# Designing a minibinder against a NIPSNAP domain

The target is a NIPSNAP domain-containing protein from Gammaproteobacteria.

Target sequence: MIDELREYQFTTQAWEKYWGLFESLCLPIRGDEYGKLQGMWQERVGDKVTFRHIWRYDSLDERARLRGELIKVDAWRESFLPQAAPQVSKQFLQVLTPKLETNLDSLAPVRYLHVYRCPTGKAGAVIQQISTAIAQERVQVCGLWATEFSDPNQVVVMGPNAEAPPVDIQSSLVIETRTLKPLGIQAA

Starting binder sequence: MKELIELLKKLIAGYKSMSLEEFKALLQILIDAQDELEDNGDEIDEDDKEELEDLIRNFFDQF

A model of the two together, with the target as the first chain:
Amino acid sequence: MIDELREYQFTTQAWEKYWGLFESLCLPIRGDEYGKLQGMWQERVGDKVTFRHIWRYDSLDERARLRGELIKVDAWRESFLPQAAPQVSKQFLQVLTPKLETNLDSLAPVRYLHVYRCPTGKAGAVIQQISTAIAQERVQVCGLWATEFSDPNQVVVMGPNAEAPPVDIQSSLVIETRTLKPLGIQAA
Amino acid sequence: MKELIELLKKLIAGYKSMSLEEFKALLQILIDAQDELEDNGDEIDEDDKEELEDLIRNFFDQF
Repeated sequence: MIDELREYQFTTQAWEKYWGLFESLCLPIRGDEYGKLQGMWQERVGDKVTFRHIWRYDSLDERARLRGELIKVDAWRESFLPQAAPQVSKQFLQVLTPKLETNLDSLAPVRYLHVYRCPTGKAGAVIQQISTAIAQERVQVCGLWATEFSDPNQVVVMGPNAEAPPVDIQSSLVIETRTLKPLGIQAA
Repeated sequence: MKELIELLKKLIAGYKSMSLEEFKALLQILIDAQDELEDNGDEIDEDDKEELEDLIRNFFDQF
């Protein structure tokens, strides 16, 4: 089981058009048949909008099969892609392994993204320390992921609090924290 | 086959400047190429087959 994190960048104007198309066309076409949606968020810094969305698949092979079927859906090919694809400035894709059971409901409280840039070989220890803190109820975390690609030393955390879960690593560690605004059904 | 692959690379590189109808035509060309690989892939040079498969997959992964 894998989670694909998709990160698309836009100007504000392109984002407003893209989001309208995504909500009215992409989501109804895909349903739960072409990966299972885990969440959708935006981050805004000035005129730059970053759209983050996570899709769950049984495997990378199943992802490849389902995406191959998706491009054959008439409404995707004829209505969604031609209008939506030109709006995206940049995109980045990552393959993650979930370390917590998650779904749309359990991820609804997410307001922050914490990305741990671990020293080589330390991602496992960081995951273990965060997992222990969750089990001991010392931190509130909605999602915890290992990164398979592109950076196996990256750990991804999503939760309701601006403060990242603390870790005790003797080597230097960088934590990047970003504010996320939930979109669609997760927006309350 | 190599000539087709090079043509598709040029078209894909320019997709953002295409009209809606040109983009739809490009998508149909890529879908038809994928179907040809599925139907007749055993008759195609292995390196060309892999290059075309990668080109199509990488393009659609953006969306």

All structures and binding outcomes described here are computer predictions, not measurements.

## The central helix and its neighbors

The first variant combines Leu27Ala, Gln28Arg and Asp61Glu in the binder. In its central helix, Leu27 rests against target Arg77, Leu81 and Pro82, and Gln28 hydrogen-bonds to Arg77. In its third helix, Asp61 forms salt bridges with target Arg63 and Arg67 and a backbone hydrogen bond with Arg6.

Predicted affinity is lower, and the model cannot place the binder reliably. Lost nonpolar bulk, a positive charge beside target Arg77 and a longer acid could each contribute. The starting design remains the template, the best design so far on which each variant is built.

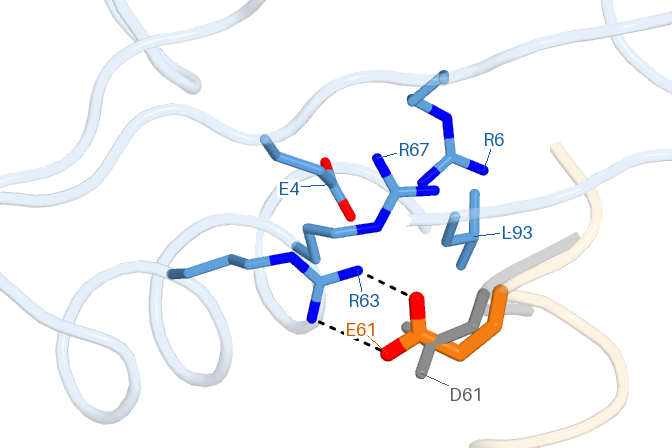
Asp61Glu near target Arg6, Arg63 and Arg67, with the old side chain in gray, the new one in orange and target residues in blue. Each close-up shows one of several predicted models, with close polar atoms joined by dashes; the discussion ignores those that don't recur across predictions.

The next variant makes Leu20Gln, Ile31Ala and Glu38Asp along the central helix. Leu20 touches target Pro82 and Gln83, Ile31 touches target Ile71 and Arg77, and Glu38 pairs with target Lys72.

The combination is predicted to be beneficial and becomes the template. Gln20 keeps the same partners, Ala31 retains only Arg77, and Asp38 preserves the salt bridge despite lying near the like-charged target Glu69. Binder Gln34 and Asp35 now lean against target Ile71 and Lys72, respectively. Smaller side chains may let the helix settle closer, but no single substitution can be credited.

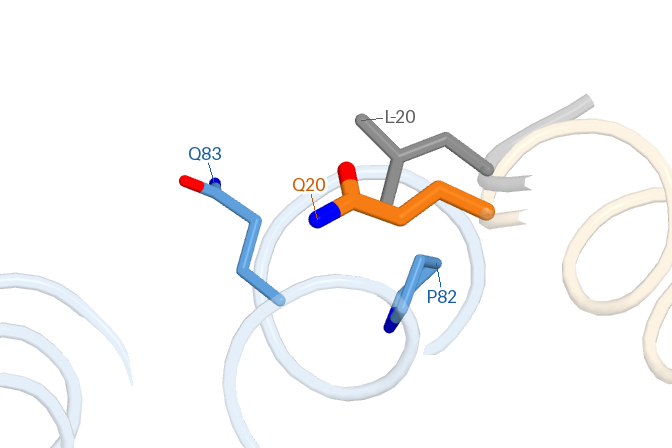
Leu20Gln beside target Pro82 and Gln83.

Lys24His alters a binder residue that lies against target Glu78 and Pro82. The modelled interaction gets weaker. Histidine keeps both neighbors and hydrogen-bonds to Glu78, but binder Gln20 loses touch with target Gln83, and binder Phe23 with target Leu81. A flexible, positive lysine probably suits this acidic spot better than a mostly neutral ring, so Lys24 stays.

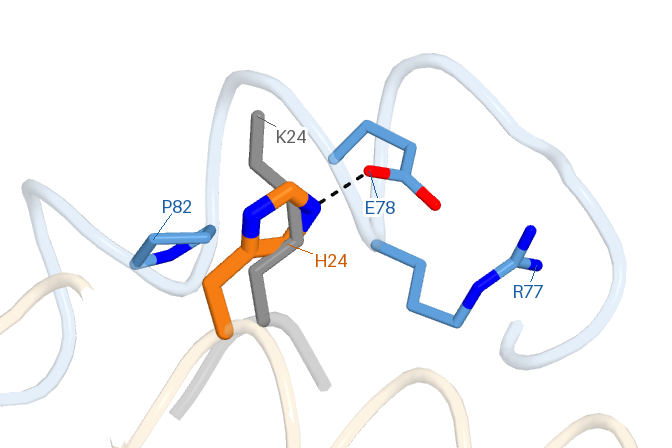
Lys24His with target Arg77, Glu78 and Pro82.

## The surface around target Ile71, Leu81 and Ala85

Phe60Ile changes a residue in the binder's third helix whose ring meets target Ile71 and Leu81 and whose backbone hydrogen-bonds to target Arg67. The substitution is computed to be favorable and joins the template.

Isoleucine keeps the hydrogen bond and the Ile71 contact, and trades Leu81 for close contact with Arg67. Binder Gln34 also reaches target Gly68. A compact, branched hydrophobe seems to fit here better than a broad ring.

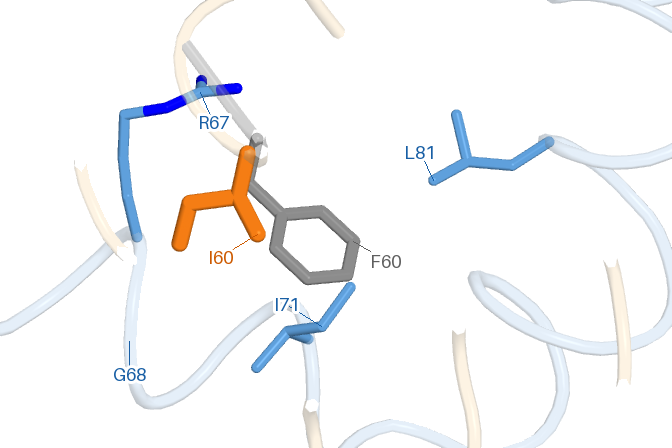
Phe60Ile among target Arg67, Gly68, Ile71 and Leu81.

Phe23Arg, Leu27Ser and Phe63Asn together replace binder residues that converge on target Leu81. Phe23 also covers target Pro82 and Ala85, Leu27 reaches Arg77 and Pro82, and the terminal Phe63 touches Ala85.

Predicted affinity is much lower, with no dependable binding geometry, and the variant is dropped. Charged and polar groups are costly to strip of water, which probably makes them poor cover for this nonpolar patch. Their separate effects are unresolved.

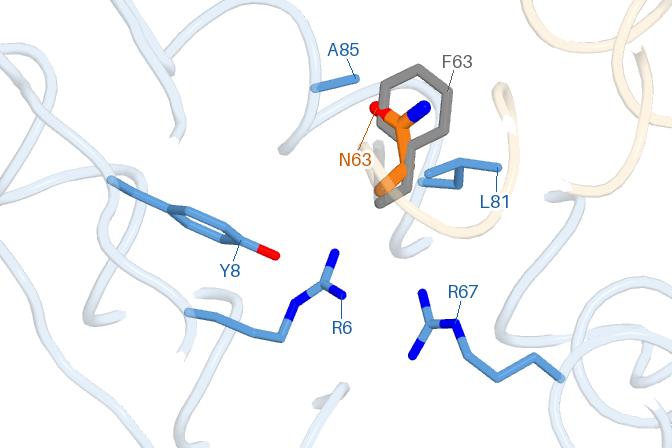
Phe63Asn with target Arg6, Tyr8, Arg67, Leu81 and Ala85.

Leu27Glu changes only the binder leucine that sits against target Arg77, Leu81 and Pro82. It is predicted to destabilize the complex severely, and the binder's placement is again uncertain. Although an acid could in principle pair with Arg77, the likely cost of burying it beside Leu81 and Pro82 appears to dominate. Leu27 is retained.

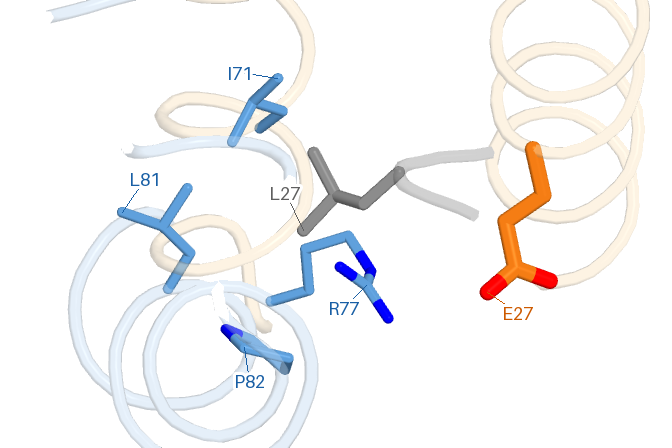
Leu27Glu, overlaid on the template's pose, with target Ile71, Arg77, Leu81 and Pro82.

Phe23Tyr adds a hydroxyl to the binder ring covering target Leu81, Pro82 and Ala85. This is computed to be unfavorable, and phenylalanine stays. Tyrosine touches the same residues, so the contacts do not explain the loss. One possibility is that the hydroxyl is partly buried without a partner.

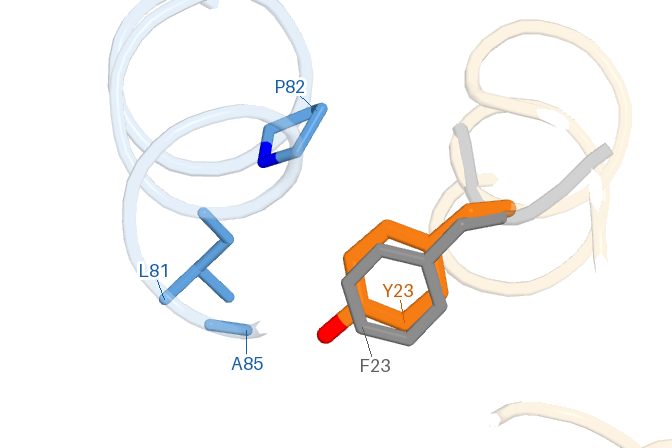
Phe23Tyr against target Leu81, Pro82 and Ala85.

Gln20Phe and Ile60Val are tried together. In the current template, binder Gln20 touches target Pro82, while Ile60 lies against target Arg67 and Ile71. The pair is predicted to be strongly deleterious and is discarded.

Phe20 reaches both Pro82 and Gln83, and binder Phe63 gains a backbone hydrogen bond to target Tyr8. Val60 keeps its backbone bond to Arg67 but otherwise touches only Ile71. Valine may be too small, although the ring at position 20 could also be responsible.

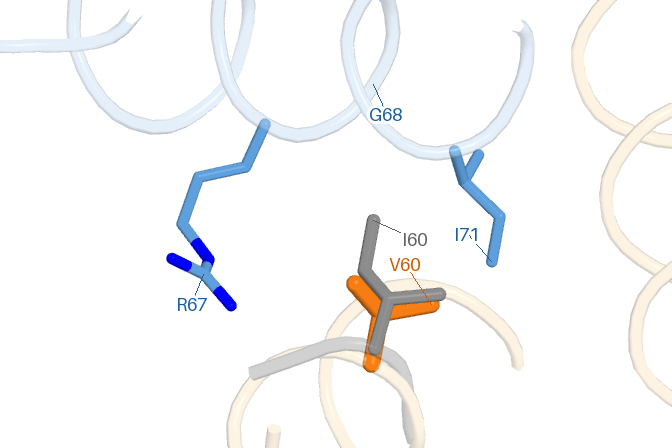
Ile60Val near target Arg67, Gly68 and Ile71.

## Around target Arg77 and the binder's C-terminus

Another variant carries Lys10Ile, Gln28Lys and Glu50Arg. Binder Lys10 and Glu50 have no persistent target contact, whereas Gln28 hydrogen-bonds to target Arg77. The modelled interaction weakens, so the template stands.

Lys28 replaces that bond with a positive charge near Arg77, and binder Ala31 loses its contact with the same arginine. Repulsion is a plausible cause. Ile10 and Arg50 stay off the interface, but could affect the binder's fold.

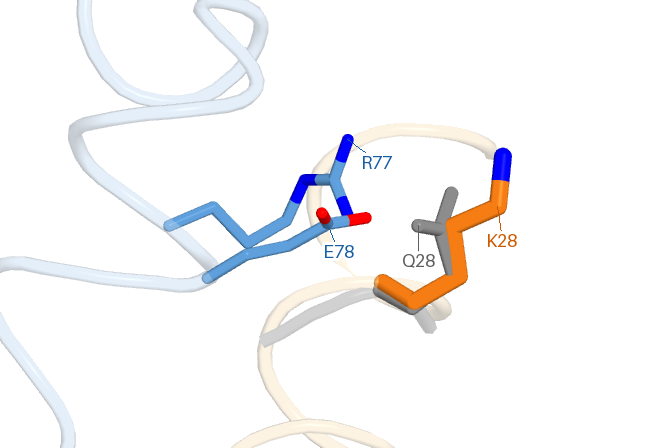
Gln28Lys beside target Arg77 and Glu78.

Leu27Val is paired with Gln62Thr. Binder Leu27 contacts target Arg77, Leu81 and Pro82, and Gln62 lies against target Gln91. Predicted affinity falls sharply, and neither substitution is kept.

Val27 gains Ile71 but loses Pro82, while binder Ala31 and Gln34 part from target Arg77 and Gly68. Thr62 stays against Gln91 and adds a backbone hydrogen bond to it, and binder Phe63 makes one to target Tyr8. Valine's shorter reach may unsettle the central helix, though threonine's share is unknown.

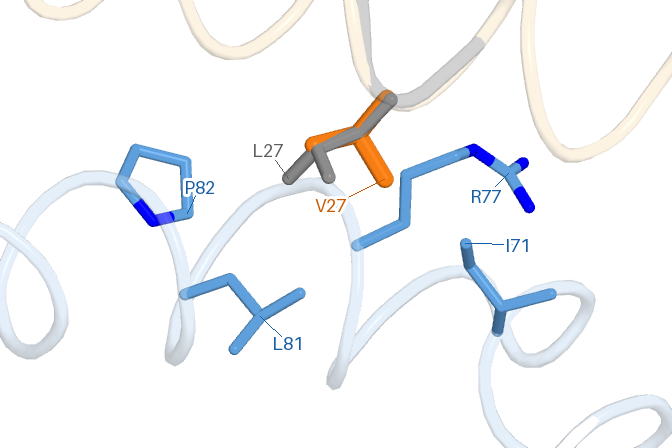
Leu27Val among target Ile71, Arg77, Leu81 and Pro82.

Gln28His replaces the binder amide that hydrogen-bonds to target Arg77. The substitution is predicted to be deleterious, leaving Gln28 in place. Histidine bonds to target Glu78 instead. Since lysine also gave up the Arg77 bond, that particular partnership may matter more than simply having a hydrogen bond here.

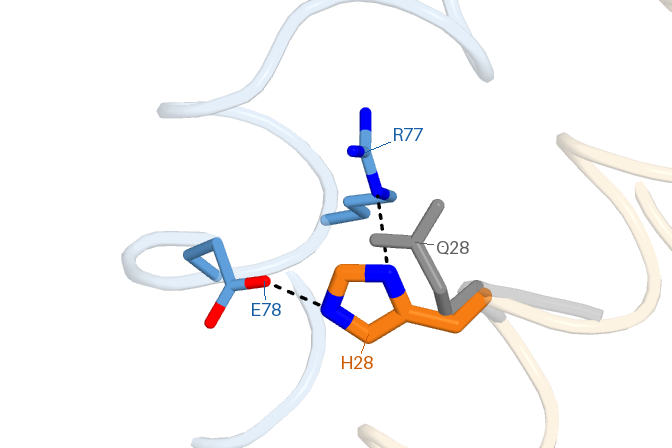
Gln28His with target Arg77 and Glu78.

Leu27Tyr, Asp61Glu and Phe63Leu span both the nonpolar patch and a basic site. Binder Leu27 touches target Arg77, Leu81 and Pro82, Phe63 touches target Leu81 and Ala85, and Asp61 engages target Arg6, Arg63 and Arg67.

The set is computed to be highly unfavorable and is rejected. No reliable bound arrangement emerges. Tyrosine may crowd the space that leucine fills, but the longer acid or the lost terminal ring could matter as much.

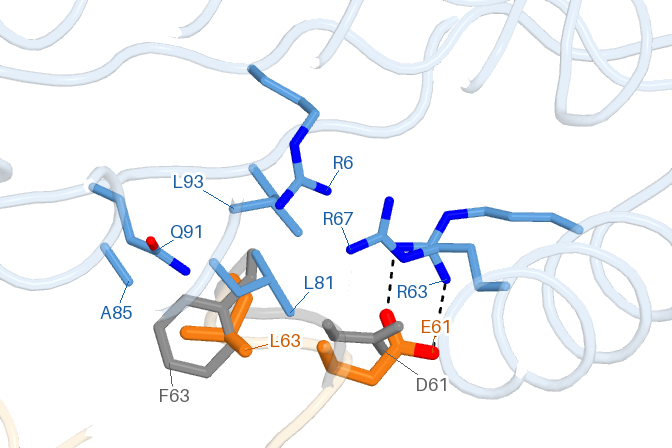
Phe63Leu and Asp61Glu with target Arg6, Arg63, Arg67, Leu81, Ala85 and Gln91.

## The helix facing target Pro82 and Lys72

Phe23Met exchanges the binder ring over target Leu81, Pro82 and Ala85 for a flexible chain. The modelled interaction gets much weaker, so Phe23 remains. Methionine reaches only Pro82, and a new backbone hydrogen bond from binder Phe63 to target Tyr8 does not compensate. Taken with the tyrosine result, this suggests that the site needs both the breadth of a ring and a wholly nonpolar edge.

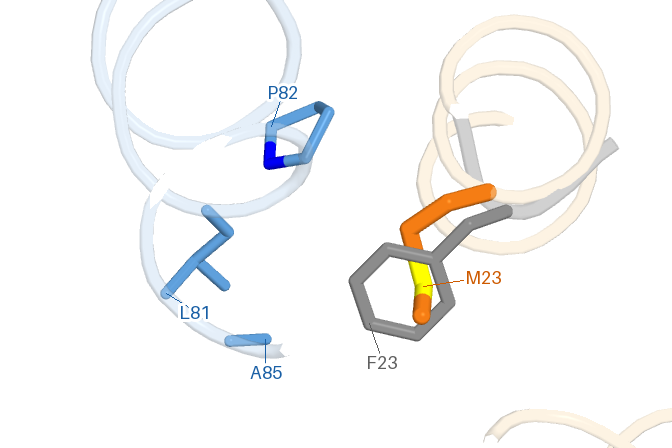
Phe23Met near target Leu81, Pro82 and Ala85.

Lys24Trp puts a large aromatic group where the binder's lysine meets target Glu78 and Pro82. It is predicted to destabilize the complex greatly and is not adopted. Tryptophan touches the same residues, so the contacts alone offer no explanation. Like histidine, however, it gives up flexibility and a dependable positive charge beside Glu78.

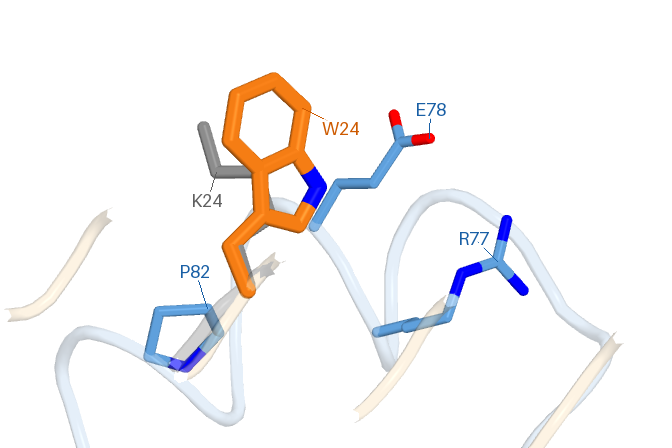
Lys24Trp with target Arg77, Glu78 and Pro82.

Ala31Gly removes the binder methyl group that touches target Arg77. Predicted affinity is lower, and alanine stays. Glycine only grazes target Ile71, Lys72 and Arg77. Binder Asp32 gains a salt bridge to Arg77, but Gln28 swaps its side-chain bond to that residue for a backbone one, and Phe23 loses target Leu81. A small side chain seems sufficient here, whereas glycine probably leaves a gap and loosens the helix.

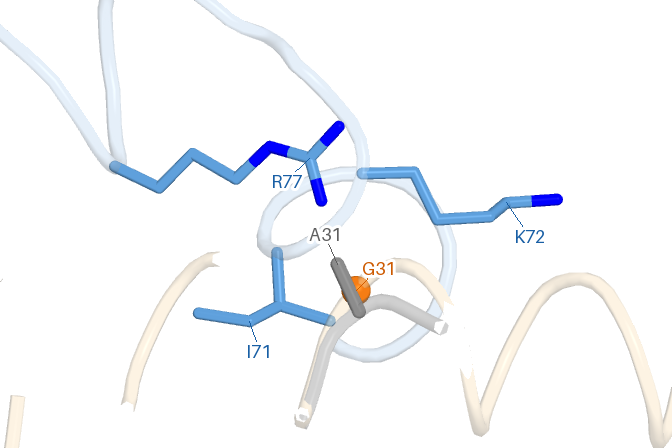
Ala31Gly near target Ile71, Lys72 and Arg77.

## The edges of the interface

Asp38Glu, Asp61Tyr and Gln62Leu alter the binder's polar contacts. Asp38 pairs with target Lys72, Asp61 pairs with target Arg63 and Arg67, and Gln62 touches target Gln91. The combination is predicted to be strongly deleterious, and the template is unchanged.

Glu38 keeps its salt bridge. Tyr61 rests on target Ala64 and Arg67 and keeps the backbone bond to Arg6, but forms no salt bridges. Leu62 makes backbone hydrogen bonds to target Arg6 and Gln91. Elsewhere, binder Lys16 and Gln34 gain bonds to the target backbone, while side-chain packing against target Lys72 and Arg77 thins. Losing the charge at position 61 is a likely, though unisolated, cause.

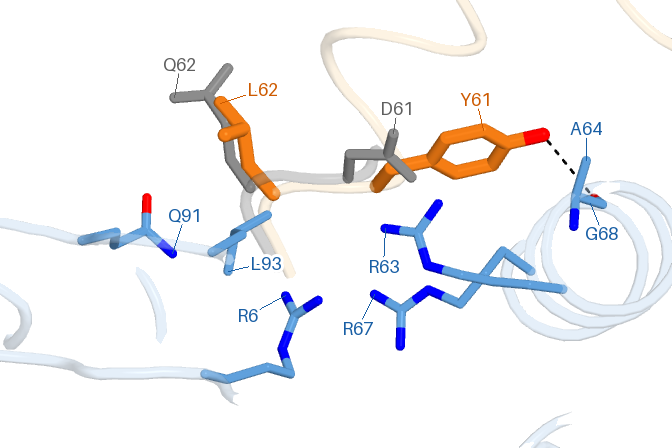
Asp61Tyr and Gln62Leu with target Arg6, Arg63, Ala64, Arg67 and Gln91.

Tyr15Trp, in the binder's first helix, is combined with Ile44Met in a loop. Neither original residue has a steady target contact in this template, although Tyr15 touched target Ala85 in the starting design.

Predicted affinity is higher, and both substitutions are carried forward. Trp15 reaches Ala85, while Met44 stays away from the target. The larger ring plausibly extends coverage of the nonpolar patch, but an indirect effect of Met44 cannot be excluded.

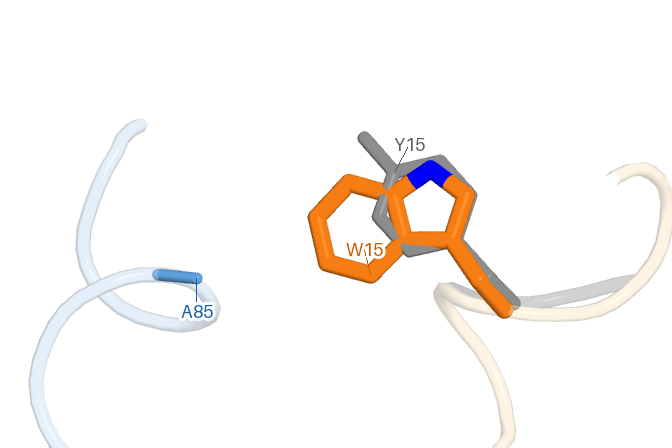
Tyr15Trp beside target Ala85.

Trp15Met then replaces the binder ring touching target Ala85, leaving Met44 in place. The modelled interaction becomes far weaker, so tryptophan is kept. Met15 makes no lasting target contact. This supports a real role for Trp15, probably because its large, rigid ring spans a gap that neither methionine nor tyrosine steadily bridges in this background.

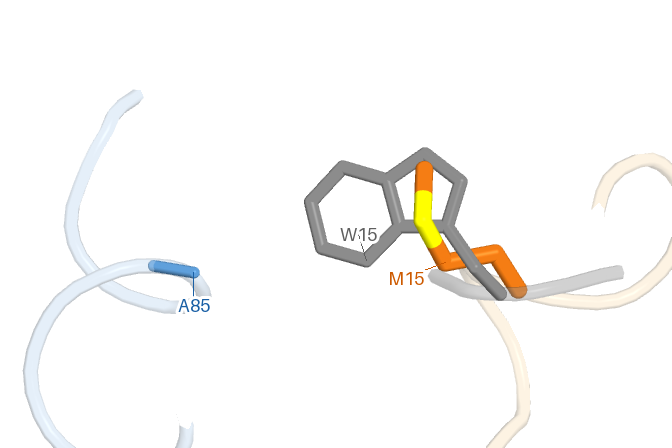
Trp15Met beside target Ala85.

## The complex as a whole

The best design carries Tyr15Trp, Leu20Gln, Ile31Ala, Glu38Asp, Ile44Met and Phe60Ile. Its predicted affinity is much higher than that of the starting design, and its interface is modelled with confidence.

Final binder sequence: MKELIELLKKLIAGWKSMSQEEFKALLQILADAQDELDDNGDEMDEDDKEELEDLIRNFIDQF

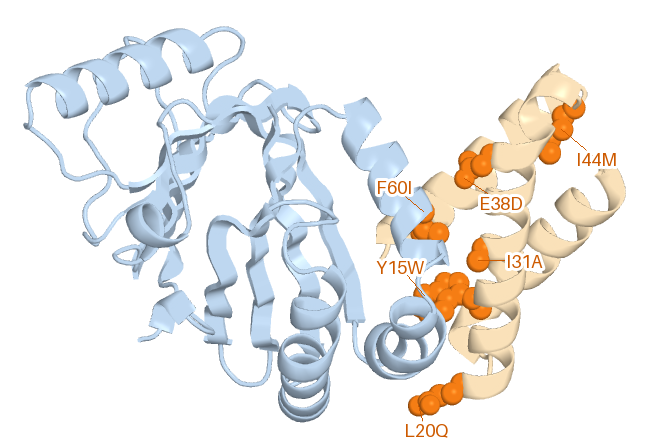
The final complex, with the target in pale blue, the binder in pale orange and side chains that differ from the start as orange spheres.

## What this target wants from a binder

The predictions favor well-fitted nonpolar cover over target Leu81, Pro82 and Ala85, supplied by binder Trp15, Phe23, Leu27 and Phe63. The first three are supported by single substitutions, whereas Phe63 changes only in combinations. Against target Arg67 and Ile71, isoleucine is preferred to phenylalanine at binder position 60. Position 31 accepts a small side chain, with alanine preferred to glycine.

Around this core, the predictions favor complementary polar groups: binder Lys24 beside target Glu78, and a neutral Gln28 bonded to target Arg77. The best design also keeps binder Asp35 and Asp38 at target Lys72, and Asp61 between target Arg63 and Arg67, although these acids are never tested alone.

The predictions argue against charge or a hydroxyl in the nonpolar patch, methionine in place of the rings at binder positions 15 and 23, rings at position 24, and probably positive charge at position 28. In these models, an added hydrogen bond or salt bridge does not make up for poorer packing in the core.